Nanobody variants against a staphylococcal transcriptional regulator

The target is a SarA/SarZ/Rot-like helix-turn-helix domain-containing protein from Staphylococcus.

Target sequence: MLTYQQRTTLGGVAMSEAINQLITTECQLSQIKHWLKATHQMNMEEFIILYKIHSVEKMSGKELRDTLHYEMKWNTSKIDVLIRKLYKKGLIAKQRSETDERQVFYLLDEGTA

Starting nanobody, numbered sequentially along the chain: QGQLVESGGGLVQPGGSLRLSCADAGDTFSINIMAWYRQAPGKERELVARILGVGLTKYADFVKGRFTISRDNAKSTLYLQMNSLKPEDTAMYYCARVNHGGTGKRYYYWGQGTRVTVSA

Here is the predicted structure of the unmutated complex.
């Protein structure tokens, strides 16, 4: 039978390992953020938006804002600033909807391949 | 003045492989969109593959998994590994760099090209 000390020790080791993994993940994220900024002049938020647009053929501004607000708690003005930065860097393009002039789509490619 | 220098082209038999390189002397290689285009005689220049500075890639449909674009930012070099080559791949292959002036417009700079010939 396991003693009280043995059960406590096992629980303490599992908690310590979980905490160590969380810290390791945070360190890796910090290195990725540094690499993005130093090497690509891009912050993590810009990269997240770029990747979401890259993952689909095109994405509406509404869908992008709704998704990021839900997932990241970013407000609309922050998202719009980030999109503008990506556009000015030439990393994304805009396409205005033919049926709703207020709707804008974002995509990575300017034309047919 | 051309700052992009392609190399690695040549004559190869069908089914063979070639690795193209493009040296970019520009200071902004790591943040630029880089691409390979090709132009066969009598045809328009067409995209083969492109890669963003952060490594996201796209390939033309005719590539069908045969080619791989990559970049080595430390060496400022773009690569195209071409496998399972077919006679229809015969063309001049051009490296391209996309620049921008902060307005969202993209400007393409072209290398001089390297010839790839695939024939028995």
């Amino acid at each position: 039978m396991l003693t009280y000390q043995q059960r406590t020790t096992l629980g303490g080791v599992a908690m310590s390992e979980a905490i160590n993994q969380l810290i390791t993940t945070e360190c890796q994220l910090s290195q990725i953020k540094h690499w993005l900024k130093a090497t690509h002049q891009m912050n993590m938020e810009e990269f997240i938006i770029l990747y979401k647009i890259h993952s689909v053929e095109k994405m509406s501004g509404k869908e992008l804002r709704d998704t990021l607000h839900y997932e990241m708690k970013w407000n609309t003005s922050k998202i719009d600033v980030l999109i503008r930065k990506l556009y000015k860097k030439g990393l994304i393009a805009k396409q205005r909807s033919e049926t709703d002039e207020r709707q804008v789509f974002y995509l990575l490619d300017e034309g047919t391949a | 003045q051309g700052q992009l220098v392609e190399s690695g082209g040549g004559l190869v038999q069908p089914g063979g492989s070639l690795r193209l390189s493009c040296a970019d002397a520009g200071d902004t290689f790591s943040i630029n969109i880089m691409a390979w285009y090709r132009q066969a005689p009598g045809k328009e220049r067409e995209l083969v593959a492109r890669i963003l500075g952060v490594g996201l890639t796209k390939y033309a449909d005719f590539v069908k998994g045969r080619f791989t674009i990559s970049r080595d930012n430390a060496k400022s070099t773009l690569y195209l590994q071409m496998n399972s080559l077919k006679p229809e791949d015969t063309a001049m292959y051009y490296c391209a760099r996309v620049n921008h002036g902060g307005t969202g417009k993209r400007y393409y700079y072209w290398g001089q090209g390297t010839r790839v010939t695939v024939s028995a």

All structures and binding outcomes here are computer predictions, not measurements.

What does T103V do to predicted binding, given that the binder's T103, in CDR3, only grazes target Y87 and K88? It weakens binding in the model, so the starting sequence remains the working design. The variant cannot be placed reliably on the target. Valine resembles threonine in size, so losing the hydroxyl may matter, but the contacts do not show why.

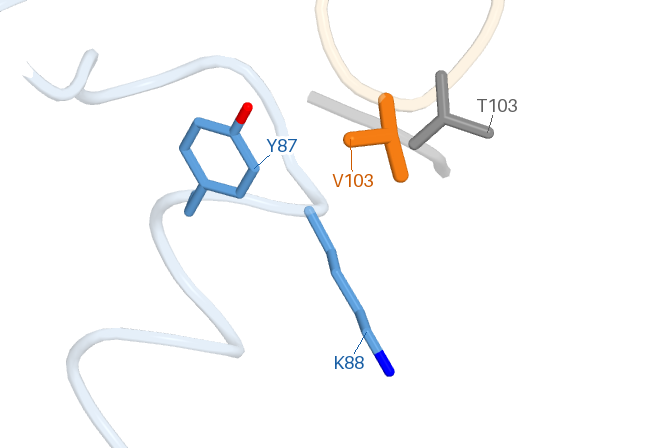
T103V, with the old side chain in gray, the new one in orange, and target Y87 and K88 in blue. Each close-up shows one of several predicted models, with close polar atoms joined by dashes; a bond that most other predictions lack is treated as absent in the text.

Binder I31 in CDR1 rests against target H40, while binder K58 in CDR2 forms a salt bridge with target D109. Do I31Y and K58N together tend to improve or spoil modelled binding? They are predicted to spoil it, and neither is kept. No dependable complex emerges. Tyrosine may be too bulky, or neutral asparagine a poor substitute for the positive charge.

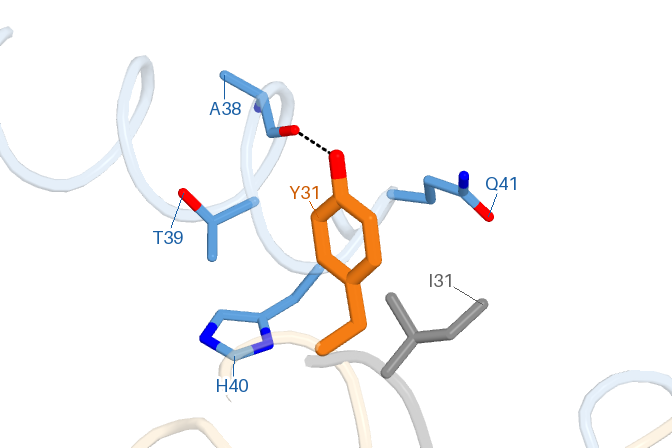
I31Y beside target A38, T39, H40 and Q41.

Binder G53 in CDR2 makes only faint contact with target H40. Would G53P make the binder better? Probably, yes: predicted binding improves, and P53 joins the working design. Proline lies against target L91, and binder R50 gains a hydrogen bond to target H54, although binder V54 and R106 lose their packing against target F47 and G90, respectively. The ring plausibly adds nonpolar contact while stiffening the loop.

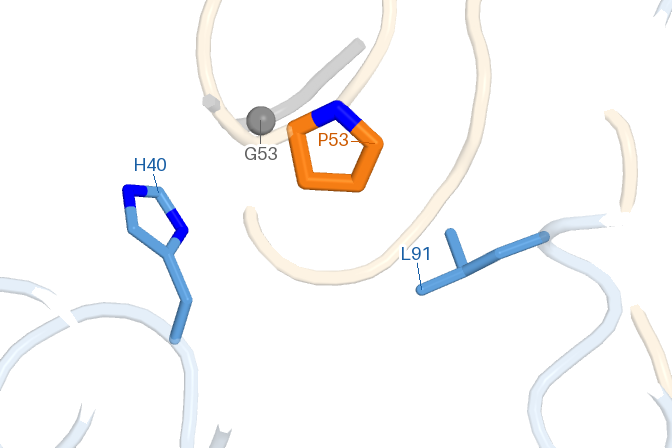
G53P with target H40 and L91.

Binder R50 in CDR2 now hydrogen-bonds to target H54 and pairs with D109, while binder G104 in CDR3 brushes target Y87 and K88. Does a variant with R50Q and G104Y lose or gain predicted affinity relative to the working design? It loses a great deal in the model and is dropped. Its placement is uncertain. A lost salt bridge, a bulky ring in the loop, or both could be responsible.

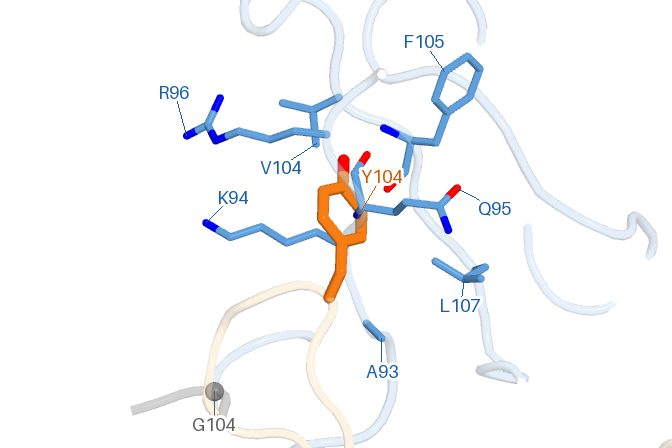
G104Y laid onto the earlier design's pose, near target residues including K94, Q95 and R96.

Is predicted binding gained or reduced with I33T, which changes a CDR1 residue lying against target L91? Sharply reduced, by the model's estimate, so I33 stays. No trustworthy bound arrangement is found. Threonine is smaller and more polar than isoleucine, which suggests that this target leucine needs a hydrophobic partner.

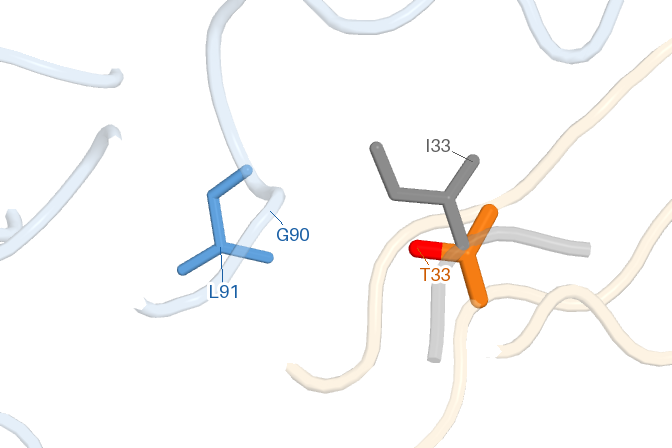
I33T next to target G90 and L91.

Binder V54 in CDR2 nestles against target H40 and M42. How would you characterise the impact of V54S on the bound state? The modelled bound state is strongly destabilised, and valine is retained. The variant has no clear position on the target. Serine probably covers too little of this largely nonpolar patch and brings a hydroxyl that is costly to bury.

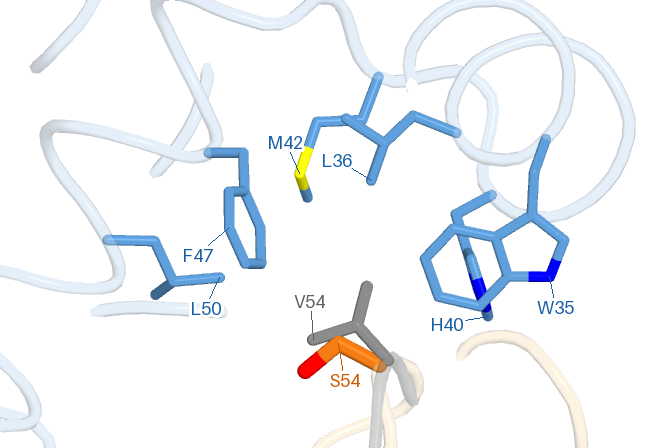
V54S overlaid on the earlier design's pose, among target W35, L36, H40, M42, F47 and L50.

What does G102E do to predicted binding, when the original CDR3 glycine only skims target K88? It strengthens binding in the model, and E102 is carried forward with P53. Glutamate also only skims K88, so the contacts do not explain the gain. Loose attraction between opposite charges is possible, but no salt bridge appears.

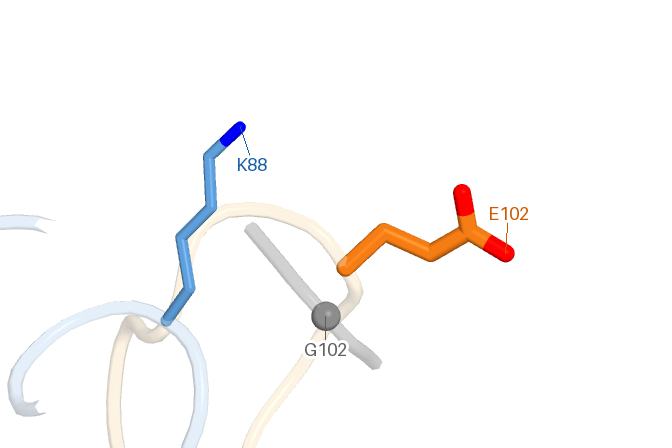
G102E near target K88.

Binder T57 in CDR2 hardly reaches target H54. Binder H100 in CDR3 sits against target K89 and G90 and hydrogen-bonds to the K89 backbone. Do T57E and H100Q tend to improve or spoil modelled binding? They are expected to spoil it badly, and both are discarded. With no reliable structure, the cost of a new negative charge cannot be separated from that of losing the histidine ring.

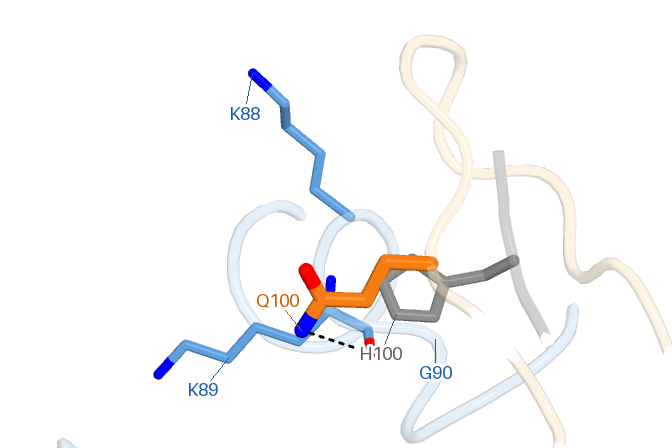
H100Q with target K88, K89 and G90.

Binder G104 lightly touches target Y87, K88 and G90. Would G104D make the binder better? Probably not; it looks far worse in the prediction, and glycine stays. The model cannot settle on a binding mode. Aspartate's negative charge, held close to the backbone, may suit this spot poorly, though such slight original contacts offer little evidence.

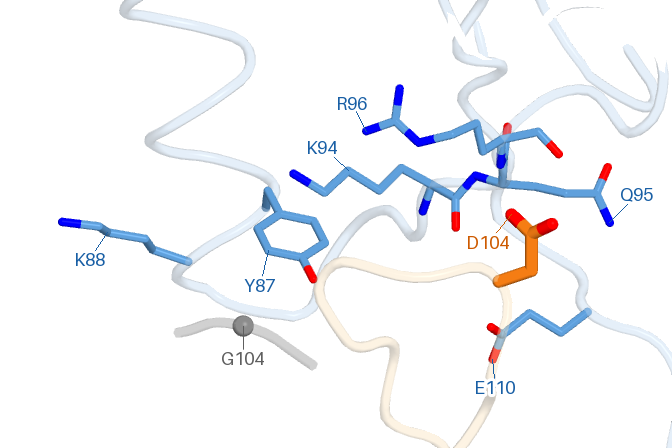
G104D laid onto the earlier design's pose, with target residues including Y87, K88 and E110.

In the working design that carries E102, binder V54 touches target F47 as well as H40 and M42. Does V54S lose or gain predicted affinity on this background? It again loses heavily in the model and is set aside. No convincing complex forms, and the repeated result supports the inference that this patch needs a nonpolar side chain.

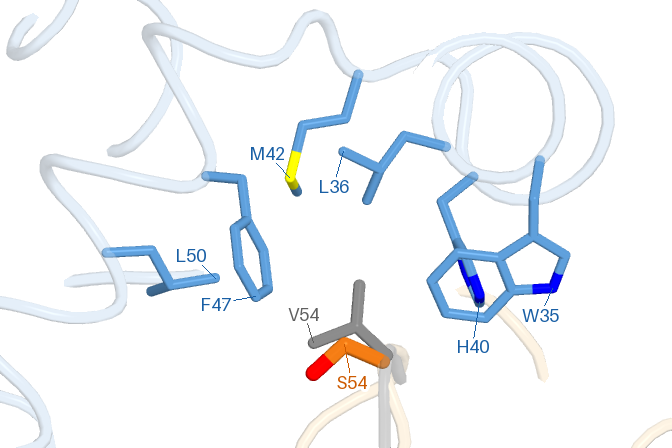
V54S superimposed on the earlier design's pose, with target residues including H40, M42 and F47.

Binder V54 meets those same target residues, and binder H100 retains its contacts with target K89 and G90. Is predicted binding gained or reduced with V54T plus H100N? Greatly reduced in the calculation, so neither is adopted. The new contacts cannot be read with confidence. Threonine keeps valine's shape but adds a hydroxyl, so a polarity penalty would agree with the serine results, although H100N may contribute too.

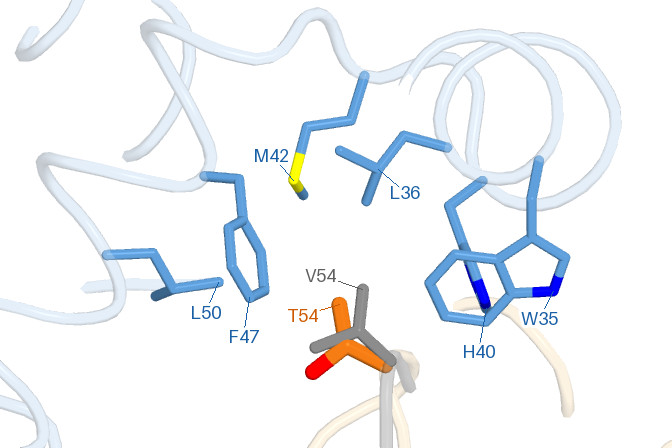
V54T placed on the earlier design's pose, with target residues including W35, H40, M42 and F47.

Binder N32 in CDR1 has no lasting contact with the target, whereas binder H100 hydrogen-bonds to the target K89 backbone. How would you characterise the impact of N32R and H100P on the bound state? The modelled bound state is strongly stabilised, and both mutations enter the working design. R32 just reaches target K89, while P100 leans on it without the hydrogen bond. Binder S30 gains hydrogen bonds to target H40 and the T39 backbone, and binder I31 gains packing against H40. Proline may shape CDR3 while CDR1 seats more closely, but neither mutation can be credited alone.

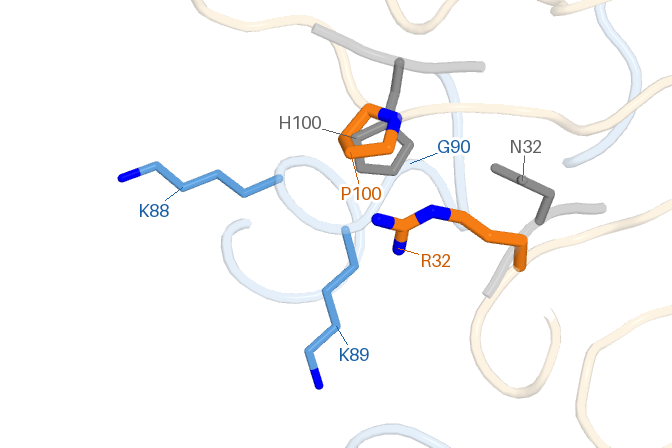
H100P and N32R with target K88, K89 and G90.

What does G104K do to predicted binding, now that binder G104 grazes only target Y87? Nothing notable; computed binding holds steady, and glycine is kept. Lysine likewise grazes Y87. Elsewhere, binder K58 gains contact with target D109, and binder V54 loses contact with target W35. Since a long side chain fits, aspartate's earlier cost may reflect its charge or shape, though the backgrounds differ.

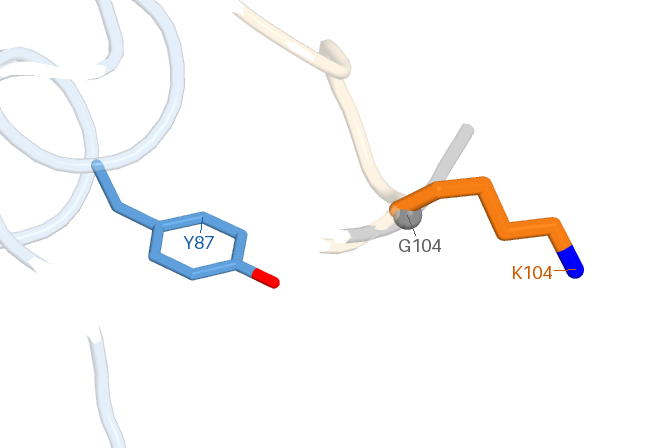
G104K beside target Y87.

Binder R50 makes a hydrogen bond to target H54 and a salt bridge with D109. Does R50L tend to improve or spoil modelled binding? It is predicted to spoil it, so arginine remains. Leucine settles against target L108, binder Y37 and L47 pick up target D109, and the binder T57 backbone hydrogen-bonds to target H54. Meanwhile, binder S30 loses its bond to target T39, and binder I31 leaves target H40 and Q41. The new contacts apparently cannot repay the loss of the charge pair and the looser CDR1.

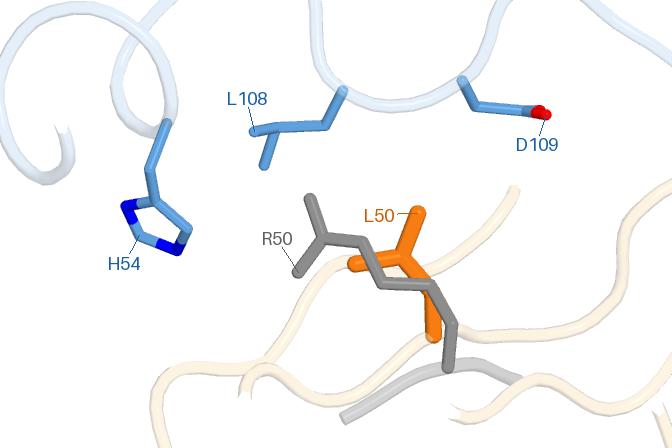
R50L with target H54, L108 and D109.

Binder L56 in CDR2 lies against target Y51 and H54, while binder Y108 in CDR3 scarcely meets target E110. Would L56D with Y108R make the binder better? Probably not; predicted binding looks far worse, and both are dropped. The bound geometry is unresolved. Pressing a charged aspartate against aromatic rings on a target helix is a plausible cause, but Y108R cannot be excluded.

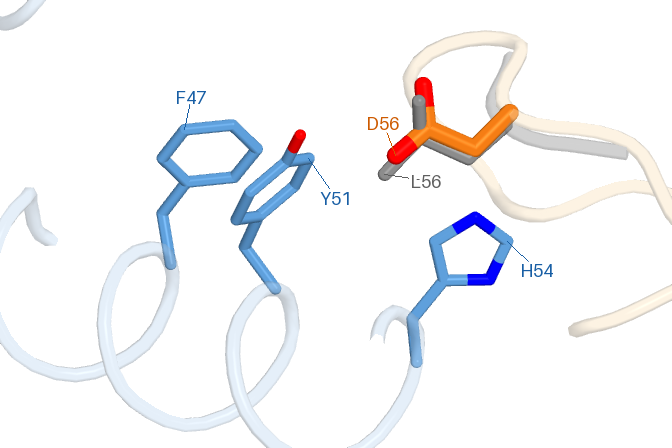
L56D overlaid on the earlier design's pose, with target F47, Y51 and H54.

Binder R32 brushes target K89. Binder R106 in CDR3 hydrogen-bonds to the backbones of target G90 and L108, lies along G90, I92 and A93, and forms a salt bridge with E110. Does the variant with R32Q and R106S lose or gain predicted affinity? The computed loss is large, and both arginines stay. No credible placement is found. Serine lacks the reach and charge for R106's network, which likely matters, although R32Q may share the blame.

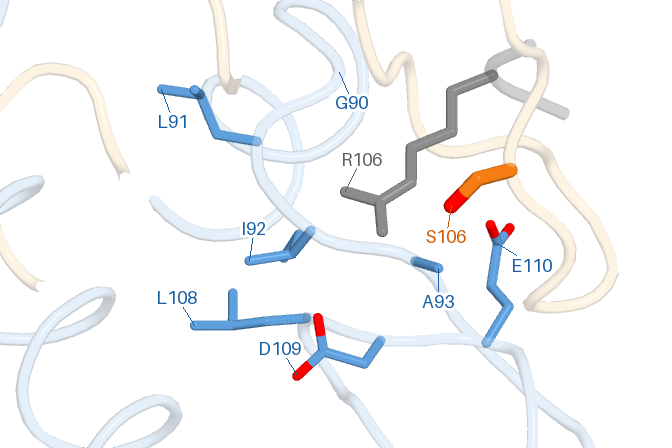
R106S laid onto the earlier design's pose, with target residues including G90, I92, A93, L108 and E110.

In CDR2, binder L52 contacts target L50, H54 and L108. Binder P53 rests on target H40 and L91, with a hydrogen bond from its backbone to H40. Is predicted binding gained or reduced with L52I and P53A? Reduced in the model, so the working design stands. Of those target partners, I52 keeps only L108 and A53 only packing against H40. Binder R32 gains a hydrogen bond to the target K89 backbone, and binder L56 reaches target F47 and L50, but these seem not to offset the poorer fit.

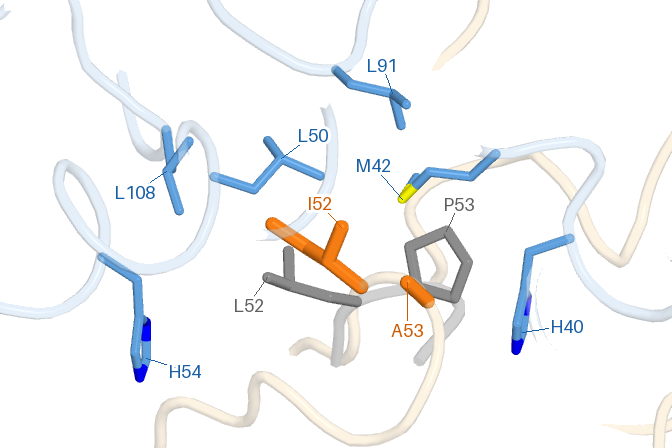
L52I and P53A among target H40, M42, L50, H54, L91 and L108.

Binder P53 sits against target H40 and L91, and binder P100 against target K89. How would you characterise the impact of P53A with P100N on the bound state? The predicted bound state is greatly destabilised, and both prolines are retained. The variant's position is too uncertain to interpret. Removing both rings may cost packing and loosen both loops, with each mutation's share unknown.

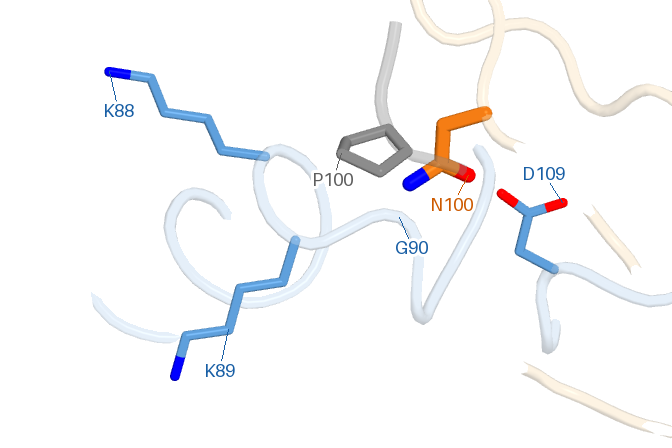
P100N near target K88, K89, G90 and D109.

The best design overall carries N32R, G53P, H100P and G102E. It is predicted to bind far better than the start, and its interface is modelled with confidence.

Final sequence: QGQLVESGGGLVQPGGSLRLSCADAGDTFSIRIMAWYRQAPGKERELVARILPVGLTKYADFVKGRFTISRDNAKSTLYLQMNSLKPEDTAMYYCARVNPGETGKRYYYWGQGTRVTVSA

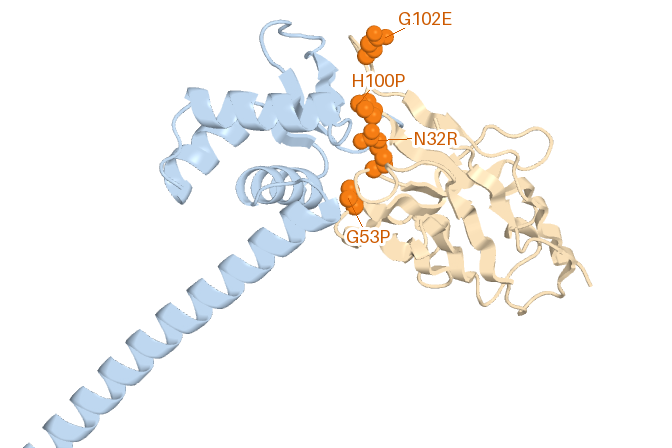
The whole final complex, with the target in pale blue, the binder in pale orange, and side chains that differ from the start as orange spheres.

The predictions favor a binder with a closely fitted nonpolar core: I33 against target L91, L52 against target L50, H54 and L108, P53 against target H40 and L91, V54 among target W35, H40, M42 and F47, and L56 against target Y51 and H54. Single mutations support the choices at 33, 53 and 54, while the evidence for 52 and 56 comes from paired changes. Beside this core, the binder's small polar S30 and nonpolar I31 engage target T39 to Q41.

The predictions also favor long, positive side chains facing the target's acidic loop, with binder R50 paired to target D109 and binder R106 to target E110 and nearby backbone. On the binder, R32 and P100 are favored as a pair, and glutamate helps at 102 despite minimal contact.

The binder changes to avoid, on this computed evidence, are small polar residues at 33 or 54, leucine in place of R50, valine at 103 and aspartate at 104. Paired mutations also argue for caution about a charge at 56 or a short side chain at 106. Positions 102 to 104 show that even residues at the fringe of the interface can shift predicted binding.